Designing a minibinder against a Burkholderiales NUDIX hydrolase

This site on a NUDIX hydrolase from Burkholderiales presented a largely polar surface, with arginines, aspartates and histidines scattered among a few nonpolar and aromatic side chains. Such groups are well solvated, so a binder that covers them has to make up for the water it displaces with suitable charges, hydrogen bonds and close packing.

Target sequence: MPDATRLSCGVILLNERDQLLLAHATGSRWWDLPKGLAEPGESPFDAARRELREETGITLDEHGWADLGRHRYRPRKDLHLFTRRVHTRDVCLQDCVCTTSFRHPRSGRMLPEVDAFCWYDPADVPHRCAKAMTALLQDNGLLARALAASGASVAP

Starting binder, 93 residues: MLEKKLENGLTVTARKVELSNNPYPVYDFSVSDEDGETLFGTEVRADEDELSFLIRASKKLKLIFTEEERKAILKEMRKQLRELRKEDKEEKQ

The predicted pose of the binder on its target:
Amino acid sequence: MPDATRLSCGVILLNERDQLLLAHATGSRWWDLPKGLAEPGESPFDAARRELREETGITLDEHGWADLGRHRYRPRKDLHLFTRRVHTRDVCLQDCVCTTSFRHPRSGRMLPEVDAFCWYDPADVPHRCAKAMTALLQDNGLLARALAASGASVAP
Amino acid sequence: MLEKKLENGLTVTARKVELSNNPYPVYDFSVSDEDGETLFGTEVRADEDELSFLIRASKKLKLIFTEEERKAILKEMRKQLRELRKEDKEEKQ
Repeated sequence: MPDATRLSCGVILLNERDQLLLAHATGSRWWDLPKGLAEPGESPFDAARRELREETGITLDEHGWADLGRHRYRPRKDLHLFTRRVHTRDVCLQDCVCTTSFRHPRSGRMLPEVDAFCWYDPADVPHRCAKAMTALLQDNGLLARALAASGASVAP
Repeated sequence: MLEKKLENGLTVTARKVELSNNPYPVYDFSVSDEDGETLFGTEVRADEDELSFLIRASKKLKLIFTEEERKAILKEMRKQLRELRKEDKEEKQ
């Protein structure tokens, strides 16, 4: 088949200190944005918010978001990103929990997809994220666009 | 970066990561199979208590590895952590 491009949708969540939320992928070296595949019939925006909730437990309404668009992230895989600012008094990482699971290829056991959460400075992205995500966020300037959009007091 | 291939075929790797606005660097540990695929990863702060780190790592490792594999991994991770911490102290002298 010529092209079966898959769409993932995700969130650049920013706090008041201009740090982004990253989640540690269980069984991996890498940290990542909360993201996942859109379900049939689901808008990219609804998918991004659902993935945020499922992977971190953070539930946010539809206000205060900016659409960063759809980007080629990997061969045959696109990522549609949205960004929103929160205050750390309203989002406590100690309360975050991942409710989705995957089967670990070595043990066969079901493990949560995410097992840690942290706010990171944008400069830490190359040290925490895999190459493809680092390229998207830093080399392609998407994180800088998110910071600029959120600093302008964006609304839906 | 420290790297050791164990007799069981697994490779244990540790590296120092310097993060912005963090007075204590982070050490990243990973375990990979013979094909180079990462099976486990975790971090420890340079100032974190060694025993506390090894206990929490052990809990995660036993969800993925056999008891014998887990023991070998923890032994190597402890060795690598101590070596990285020794190197950090010598660099400050």

All structures and binding effects described here came from computation, and none was measured.

In the starting model, binder Leu19, Ser20 and Asn21 formed a loop against the target region around Tyr120, Asp121 and Asp124. Nearby, binder Val17 rested on target His127, while binder Asp28 and Glu43 formed salt bridges with target Arg128. Elsewhere, binder Leu39, Leu63, Ile64 and Phe65 covered a patch made of target His104, Arg106 and Leu111. Binder Lys60 paired with target Asp115, and binder Glu69 with target Arg106.

Trial 1, p.Glu18Asp/p.Glu43Lys, scored far below the starting design. Binder Glu18, in a loop, had only grazed target His127, whereas Glu43, on the fourth strand, had paired with target Arg128. The variant could not be placed reliably, so its contacts were unknown. A lysine facing that arginine may have caused repulsion.

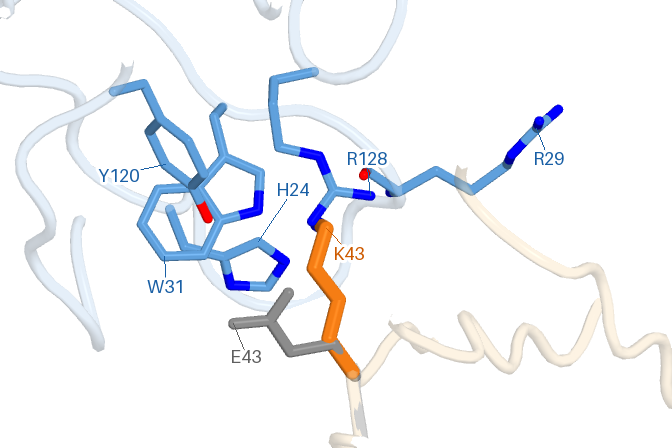
The p.Glu43Lys edit overlaid on the earlier pose, with the old side chain in gray, the new one in orange, and target residues including Arg29, Trp31 and Arg128 in blue. Dashes in these pictures mark polar contacts in a single prediction; a bond that most other predictions lack is treated as absent in the text.

In trial 2, p.Ser20Lys/p.Asp28Arg/p.Glu43Gln was predicted to destabilize the complex severely. Binder Ser20 had hydrogen-bonded to target Asp121 and Asp124, and binder Asp28, on the third strand, had shared target Arg128 with Glu43. No dependable binding geometry emerged. Replacing those acids with an arginine and a neutral amide plausibly turned local attraction into repulsion.

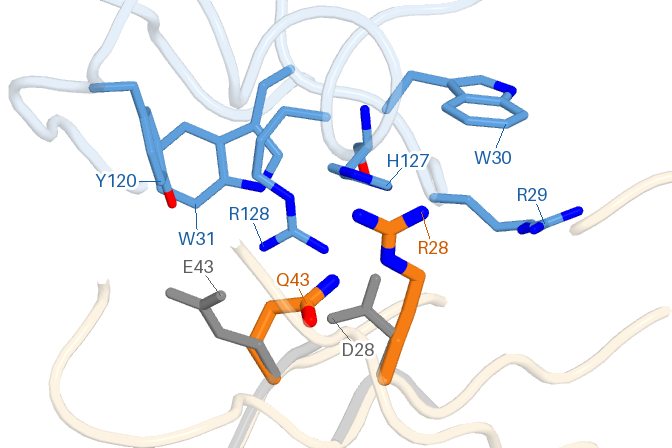
The p.Asp28Arg/p.Glu43Gln edits superimposed on the earlier pose, near target Arg29, His127 and Arg128.

Trial 3 introduced p.Val17Glu/p.Glu43Lys and greatly underperformed the start in silico. The charge reversal near target Arg128 recurred, now with an acid replacing the binder's second-strand valine that had lain against target His127. The model gave no trustworthy arrangement, and either edit could have been responsible.

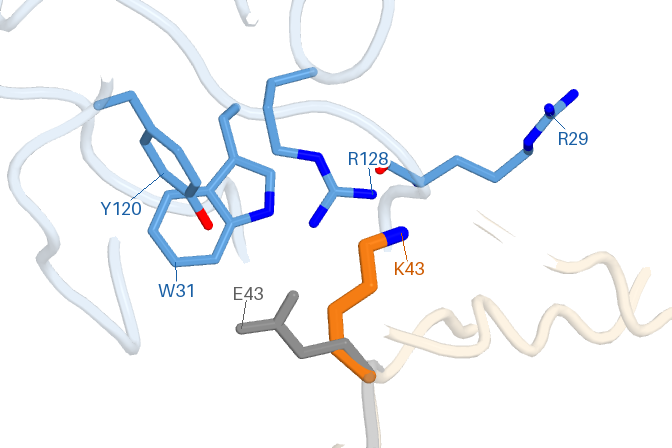
The p.Glu43Lys edit mapped onto the earlier pose, with target Arg29, Trp31, Tyr120 and Arg128.

The edits of trial 4, p.Leu19Ile/p.Leu39Asn/p.Ile64Pro, were predicted to be highly damaging. Binder Leu19 had nestled against target Tyr120, Asp124 and Arg128, while Leu39 on the binder's fourth strand and Ile64 in its first helix had covered target His104 and Arg106. The new contacts were uncertain. Asparagine offers less nonpolar surface, proline can distort a helix, and isoleucine branches closer to the backbone than leucine, so each might have disturbed packing.

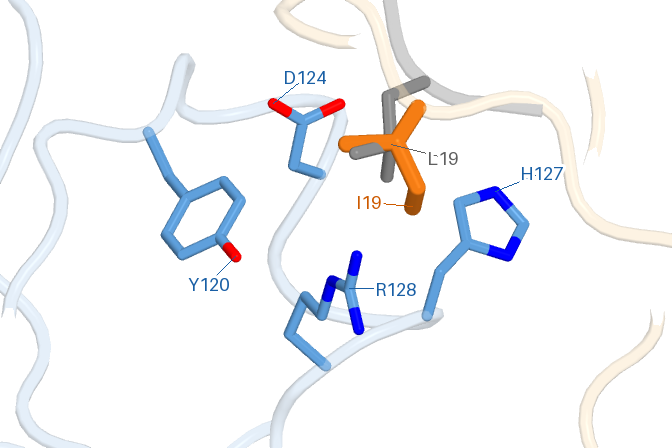
The p.Leu19Ile edit beside target Tyr120, Asp124, His127 and Arg128.

Trial 5, p.Glu18Ser/p.Leu19Phe, was predicted to diminish binding sharply. Again the binder's position was unresolved. Because binder Glu18 had been peripheral, a reasonable suspicion was that the rigid phenyl ring fitted poorly where leucine had met target Tyr120 and Asp124, although the edits were not tested separately.

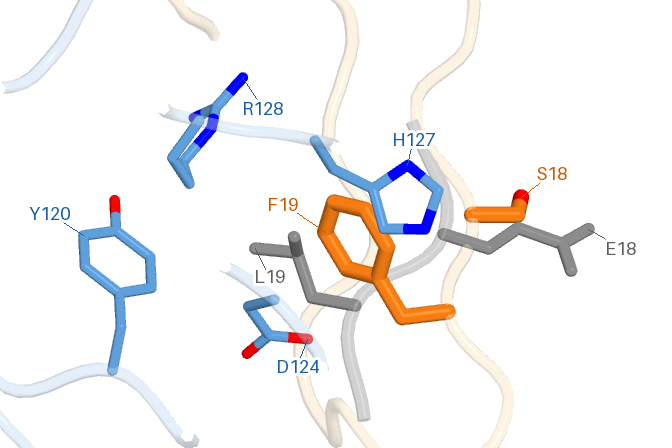
The p.Glu18Ser/p.Leu19Phe edits overlaid on the earlier pose, with target Tyr120, Asp124, His127 and Arg128.

With p.Ser20His/p.Asp28Ala/p.Glu69Ile, trial 6 scored far below the start. The edits removed the binder hydroxyl facing target Asp121 and Asp124, an acid paired with target Arg128, and the second-helix acid paired with target Arg106. No credible complex was obtained, perhaps because polar pairing had been weakened across the site.

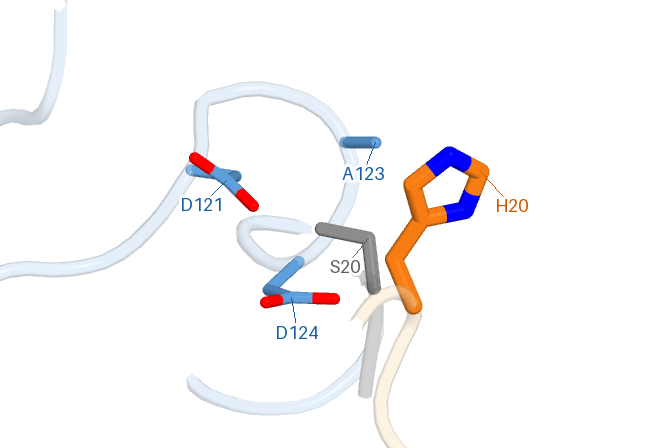
The p.Ser20His edit near target Asp121, Ala123 and Asp124.

In trial 7, p.Phe40Ala/p.Leu63Phe/p.Glu69Val was predicted to destabilize the complex greatly. Binder position 40, on the fourth strand, still only brushed target Gly27. In the first helix, binder Phe63 kept the backbone hydrogen bond to target Ser107 and the contact with Leu111, and also reached Arg109. However, binder Val69 could not form a salt bridge with target Arg106, and the unedited binder Asp28 lost its bridge to target Arg128. The added packing apparently did not compensate.

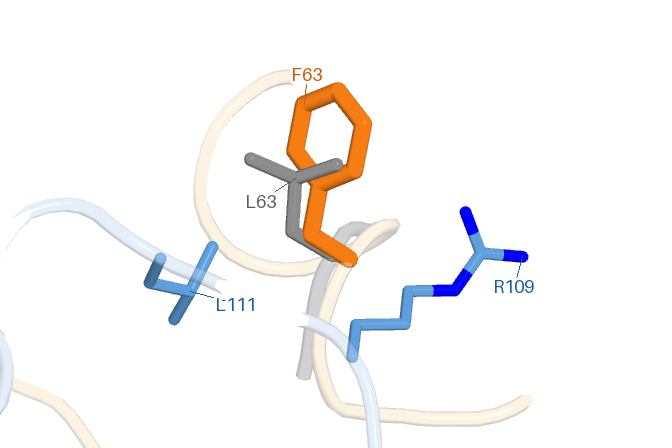
The p.Leu63Phe edit with target Arg109 and Leu111.

Trial 8, p.Asp28Ser/p.Phe40Ile/p.Leu63Glu, underperformed in silico by a wide margin. Binder Ile40 remained marginal, and Glu63 met target Ser107 and Leu111 as leucine had. The clearest difference was that binder Ser28 made no persistent contact, leaving target Arg128 without the aspartate. That loss was a plausible cause, though removing Phe40 could also have affected the binder's own fold.

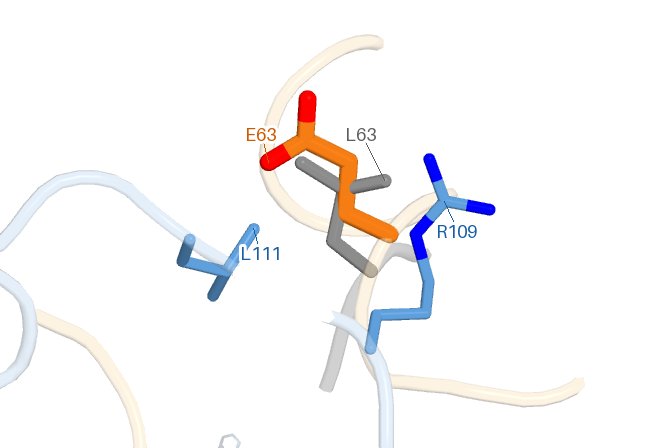
The p.Leu63Glu edit with target Arg109 and Leu111.

For trial 9, p.Asp33Asn/p.Leu39Ala/p.Phe65Leu was predicted to be very damaging. Binder loop positions 33 and 65 kept, respectively, their glancing and closer contacts with target Arg106. Binder Ala39 retained the backbone hydrogen bond to target His104 but lost leucine's packing against His104 and Arg106. This suggested that side-chain bulk mattered there as well as the backbone.

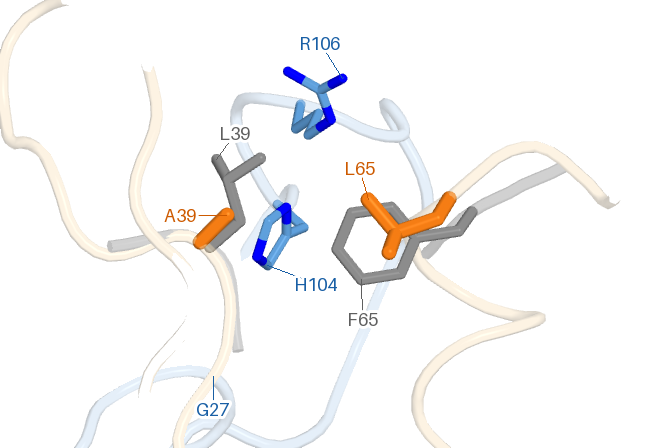
The p.Leu39Ala/p.Phe65Leu edits near target Gly27, His104 and Arg106.

Trial 10 combined p.Phe40Gln/p.Glu43Met/p.Glu69Phe and scored far below the start, which was still the best design so far. Nonpolar side chains replaced binder acids that had paired with target Arg128 and Arg106, and an amide replaced the ring near target Gly27. Without a reliable model of the complex, the loss could not be traced to any one edit.

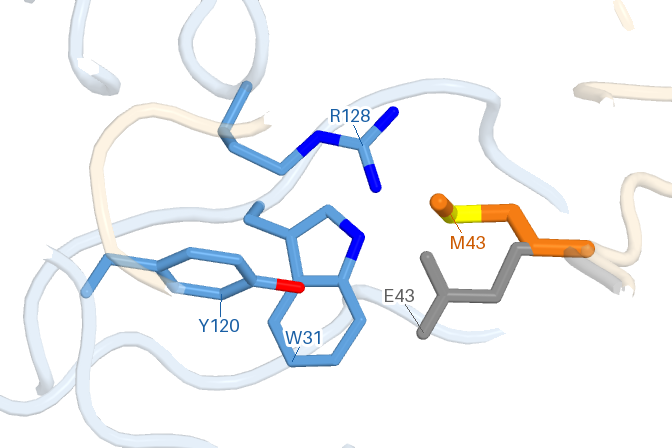
The p.Glu43Met edit superimposed on the earlier pose, beside target Trp31, Tyr120 and Arg128.

Trial 11, p.Gly41Ala/p.Leu63Glu, was predicted to boost binding. On the binder's fourth strand, Gly41 had only skimmed target His24, Gly27 and Ser28, whereas alanine, with its added methyl group, rested against target Arg29. Binder Glu63 preserved the contacts with target Ser107 and Leu111 and gained a salt bridge to Arg109. Glutamate can serve in this way because its methylene groups offer packing surface beneath a charged tip. The same edit had formed no such bridge in trial 8, however, and neither edit was isolated. Both were carried forward in the new best design so far.

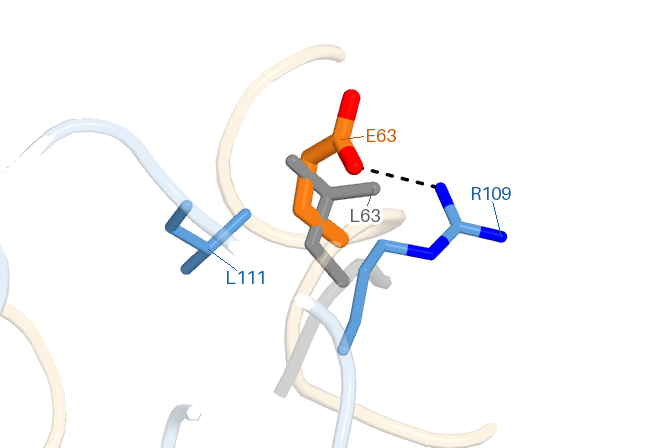
The p.Leu63Glu edit beside target Arg109 and Leu111.

In trial 12, p.Glu18Ala/p.Leu19Thr/p.Glu43Leu scored far below that design. Binder Glu18 had lain at the edge of target His127, Leu19 against target Tyr120 and Asp124, and Glu43 opposite target Arg128. The variant had no well-defined placement. Smaller, more polar threonine may have filled the leucine's space poorly, consistent with the other Leu19 replacements, although all came with additional edits.

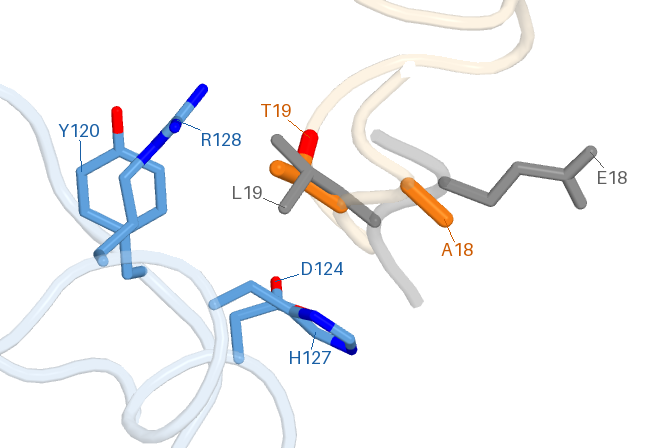
The p.Glu18Ala/p.Leu19Thr edits mapped onto the earlier pose, with target Tyr120, Asp124, His127 and Arg128.

Trial 13, p.Ser20Pro/p.Asn21Gly/p.Ile64Tyr, was predicted to diminish binding greatly. The binder loop gave up its side-chain hydrogen bonds to target Asp121 and Asp124. Instead, Pro20 leaned on target Ala123 and His127, Gly21 made a backbone hydrogen bond to target Asp124, and Leu19 reached target His127. Binder Tyr64 kept target Leu111 but lost His104 and Arg106, and binder Thr38 parted from target Ser28. Poorer hydrogen bonding and an ill-fitting ring may both have contributed.

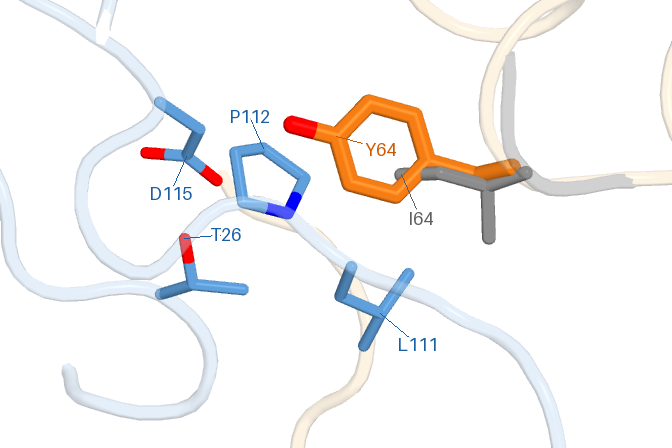
The p.Ile64Tyr edit, with the old binder overlaid on the new pose, near target Thr26, Leu111, Pro112 and Asp115.

The trial 14 variant, p.Leu10Phe/p.Glu43Asp/p.Ile64Phe, fell far short of the best design so far in silico. Binder Phe10, on the second strand, made fuller contact with target Arg106, and Asp43 maintained the bridge to target Arg128. Binder Phe64 lay against target Gly27, His104 and Leu111, exchanging its packing against Arg106 for a backbone hydrogen bond. Meanwhile, binder Leu39 lost its hydrogen bond and packing with target His104, and binder Lys60 lost target Asp115. The larger rings may have made their contacts by displacing their neighbours.

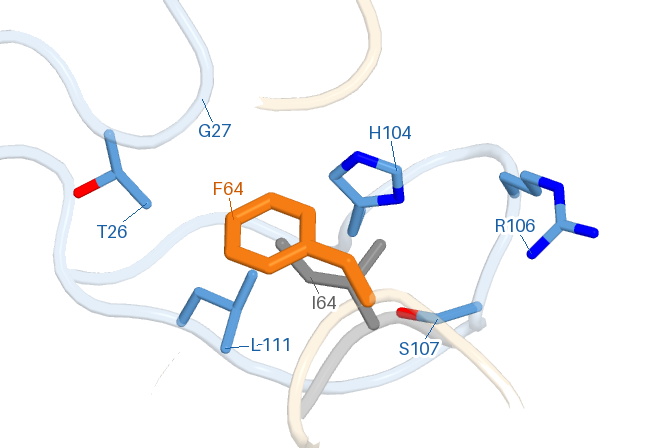
The p.Ile64Phe edit among target Gly27, His104, Arg106 and Leu111.

In trial 15, p.Thr13Glu/p.Asn21Ser/p.Glu43Asn outperformed the best design so far in silico. Binder Asn21 had hydrogen-bonded to target Asp121. The shorter Ser21 settled against target Tyr120 and Asp121, made backbone hydrogen bonds to Asp121 and Asp124, and offered its hydroxyl to Asp124. Binder Leu19 gained target His127, while Ser20 gave up its side-chain bond to target Asp124. Binder position 13, on the second strand, had no lasting contact before or after, and Asn43 only grazed target Trp31 and Arg128. A closer loop fit was a likely but unisolated explanation, and the Glu43 salt bridge appeared dispensable in this setting. All three edits were carried forward.

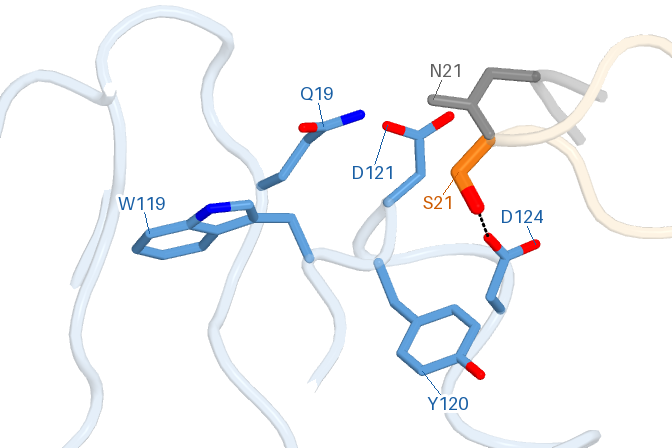
The p.Asn21Ser edit near target Tyr120, Asp121 and Asp124.

Trial 16, p.Ser20Lys/p.Thr38Ser/p.Ile64Val, scored about level with the trial 15 design and was not kept. Binder Lys20 lost serine's hydrogen bond to target Asp121 but lay against Asp121 and Ala123 and retained the backbone bond to Asp124. Binder loop residue 38 traded contact with target Ser28 for contact with Arg29 and a hydrogen bond to the Gly27 backbone. The smaller binder Val64 held target His104 and Arg106 but not Leu111. Elsewhere, binder Phe40 gained a backbone bond to target Gly27 and Leu19 reached target Arg128, while Ser21 lost its backbone bond to target Asp121 and Glu63 its bridge to target Arg109. Gains and losses may have roughly cancelled.

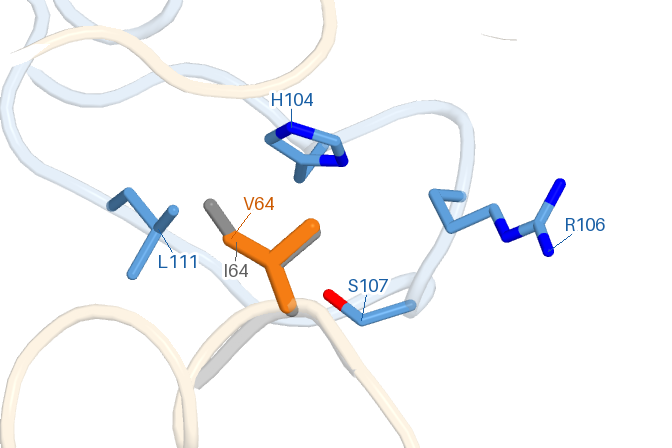
The p.Ile64Val edit with target His104, Arg106, Ser107 and Leu111.

In trial 17, p.Ser20Lys/p.Lys62Ala/p.Ile64Val was predicted to be tolerated, with no clear gain, and was not retained. Binder Lys20 and Val64 behaved as in trial 16, with the same losses at Ser21 and Glu63. Position 62, in the binder's first helix, scarcely met target Arg109 as either lysine or alanine, which probably explained its small influence.

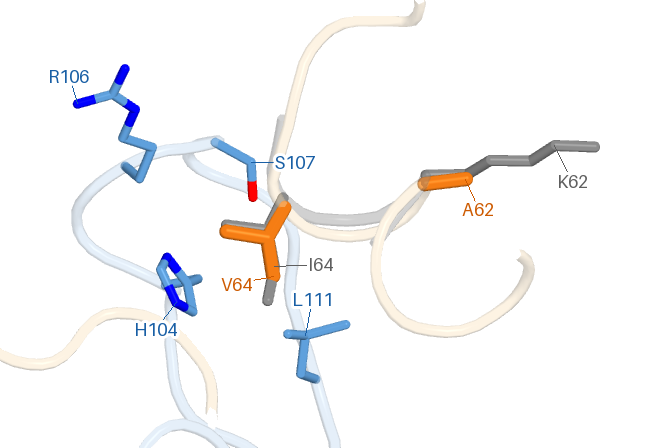
The p.Lys62Ala/p.Ile64Val edits with target His104, Arg106, Ser107 and Leu111.

Trial 18, p.Ser20Lys/p.Ile64Val, left predicted binding essentially unchanged and was not adopted. Binder Lys20 still touched target Asp121 and kept the backbone bond to Asp124, and binder Val64 again lost target Leu111. The similar result implied that p.Thr38Ser and p.Lys62Ala had added little. The bridge from binder Glu63 to target Arg109 and the backbone bond from binder Ser21 to target Asp121 were again absent, so neither seemed essential.

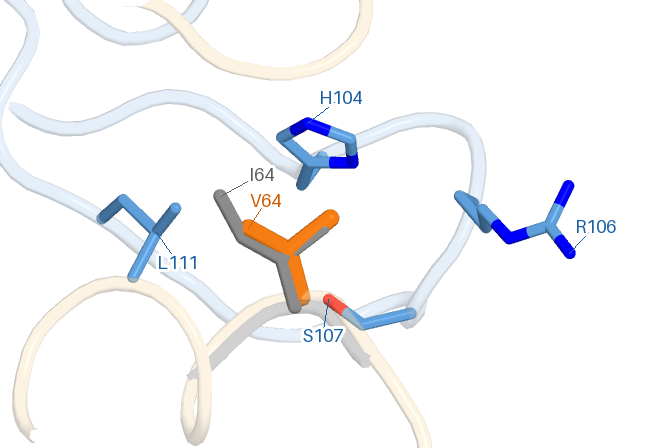
The p.Ile64Val edit beside target His104, Arg106, Ser107 and Leu111.

The best design overall came from trial 15 and carried p.Thr13Glu/p.Asn21Ser/p.Gly41Ala/p.Glu43Asn/p.Leu63Glu. It scored far above the start, and its interface was predicted with confidence.

Final sequence: MLEKKLENGLTVEARKVELSSNPYPVYDFSVSDEDGETLFATNVRADEDELSFLIRASKKLKEIFTEEERKAILKEMRKQLRELRKEDKEEKQ

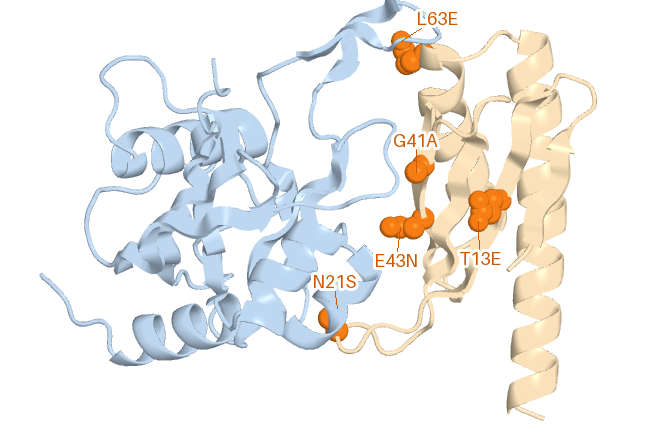
The whole final complex, with the target in pale blue, the binder in pale orange, and side chains that differ from the start as orange spheres.

Against target Tyr120, Asp121 and Asp124, the predictions favored a binder loop with leucine at 19 and a small hydrogen-bonding serine at 21, while position 20 accepted serine or lysine. Against target His104 and Arg106, they favored aliphatic side chains, with leucine at binder position 39 and isoleucine or valine at 64. The preferred design also placed binder Val17 on target His127 and binder Ala41 on target Arg29. Its charges complemented the site, with binder Asp28, Glu69 and Lys60 facing target Arg128, Arg106 and Asp115, respectively, and binder Glu63 making a more expendable pairing with target Arg109.

Since edits always came in groups, the cautions were inferences. The predictions argued against replacing binder Leu19, removing the acids at 28 or 69, making 39 small or polar, or placing a proline or aromatic ring at 64. Binder position 43 could do without its charge as asparagine, but variants with lysine, glutamine, methionine, leucine or even aspartate there all scored poorly. Added bulk was disfavored when its new contacts came at the expense of the packing and polar pairs already in place.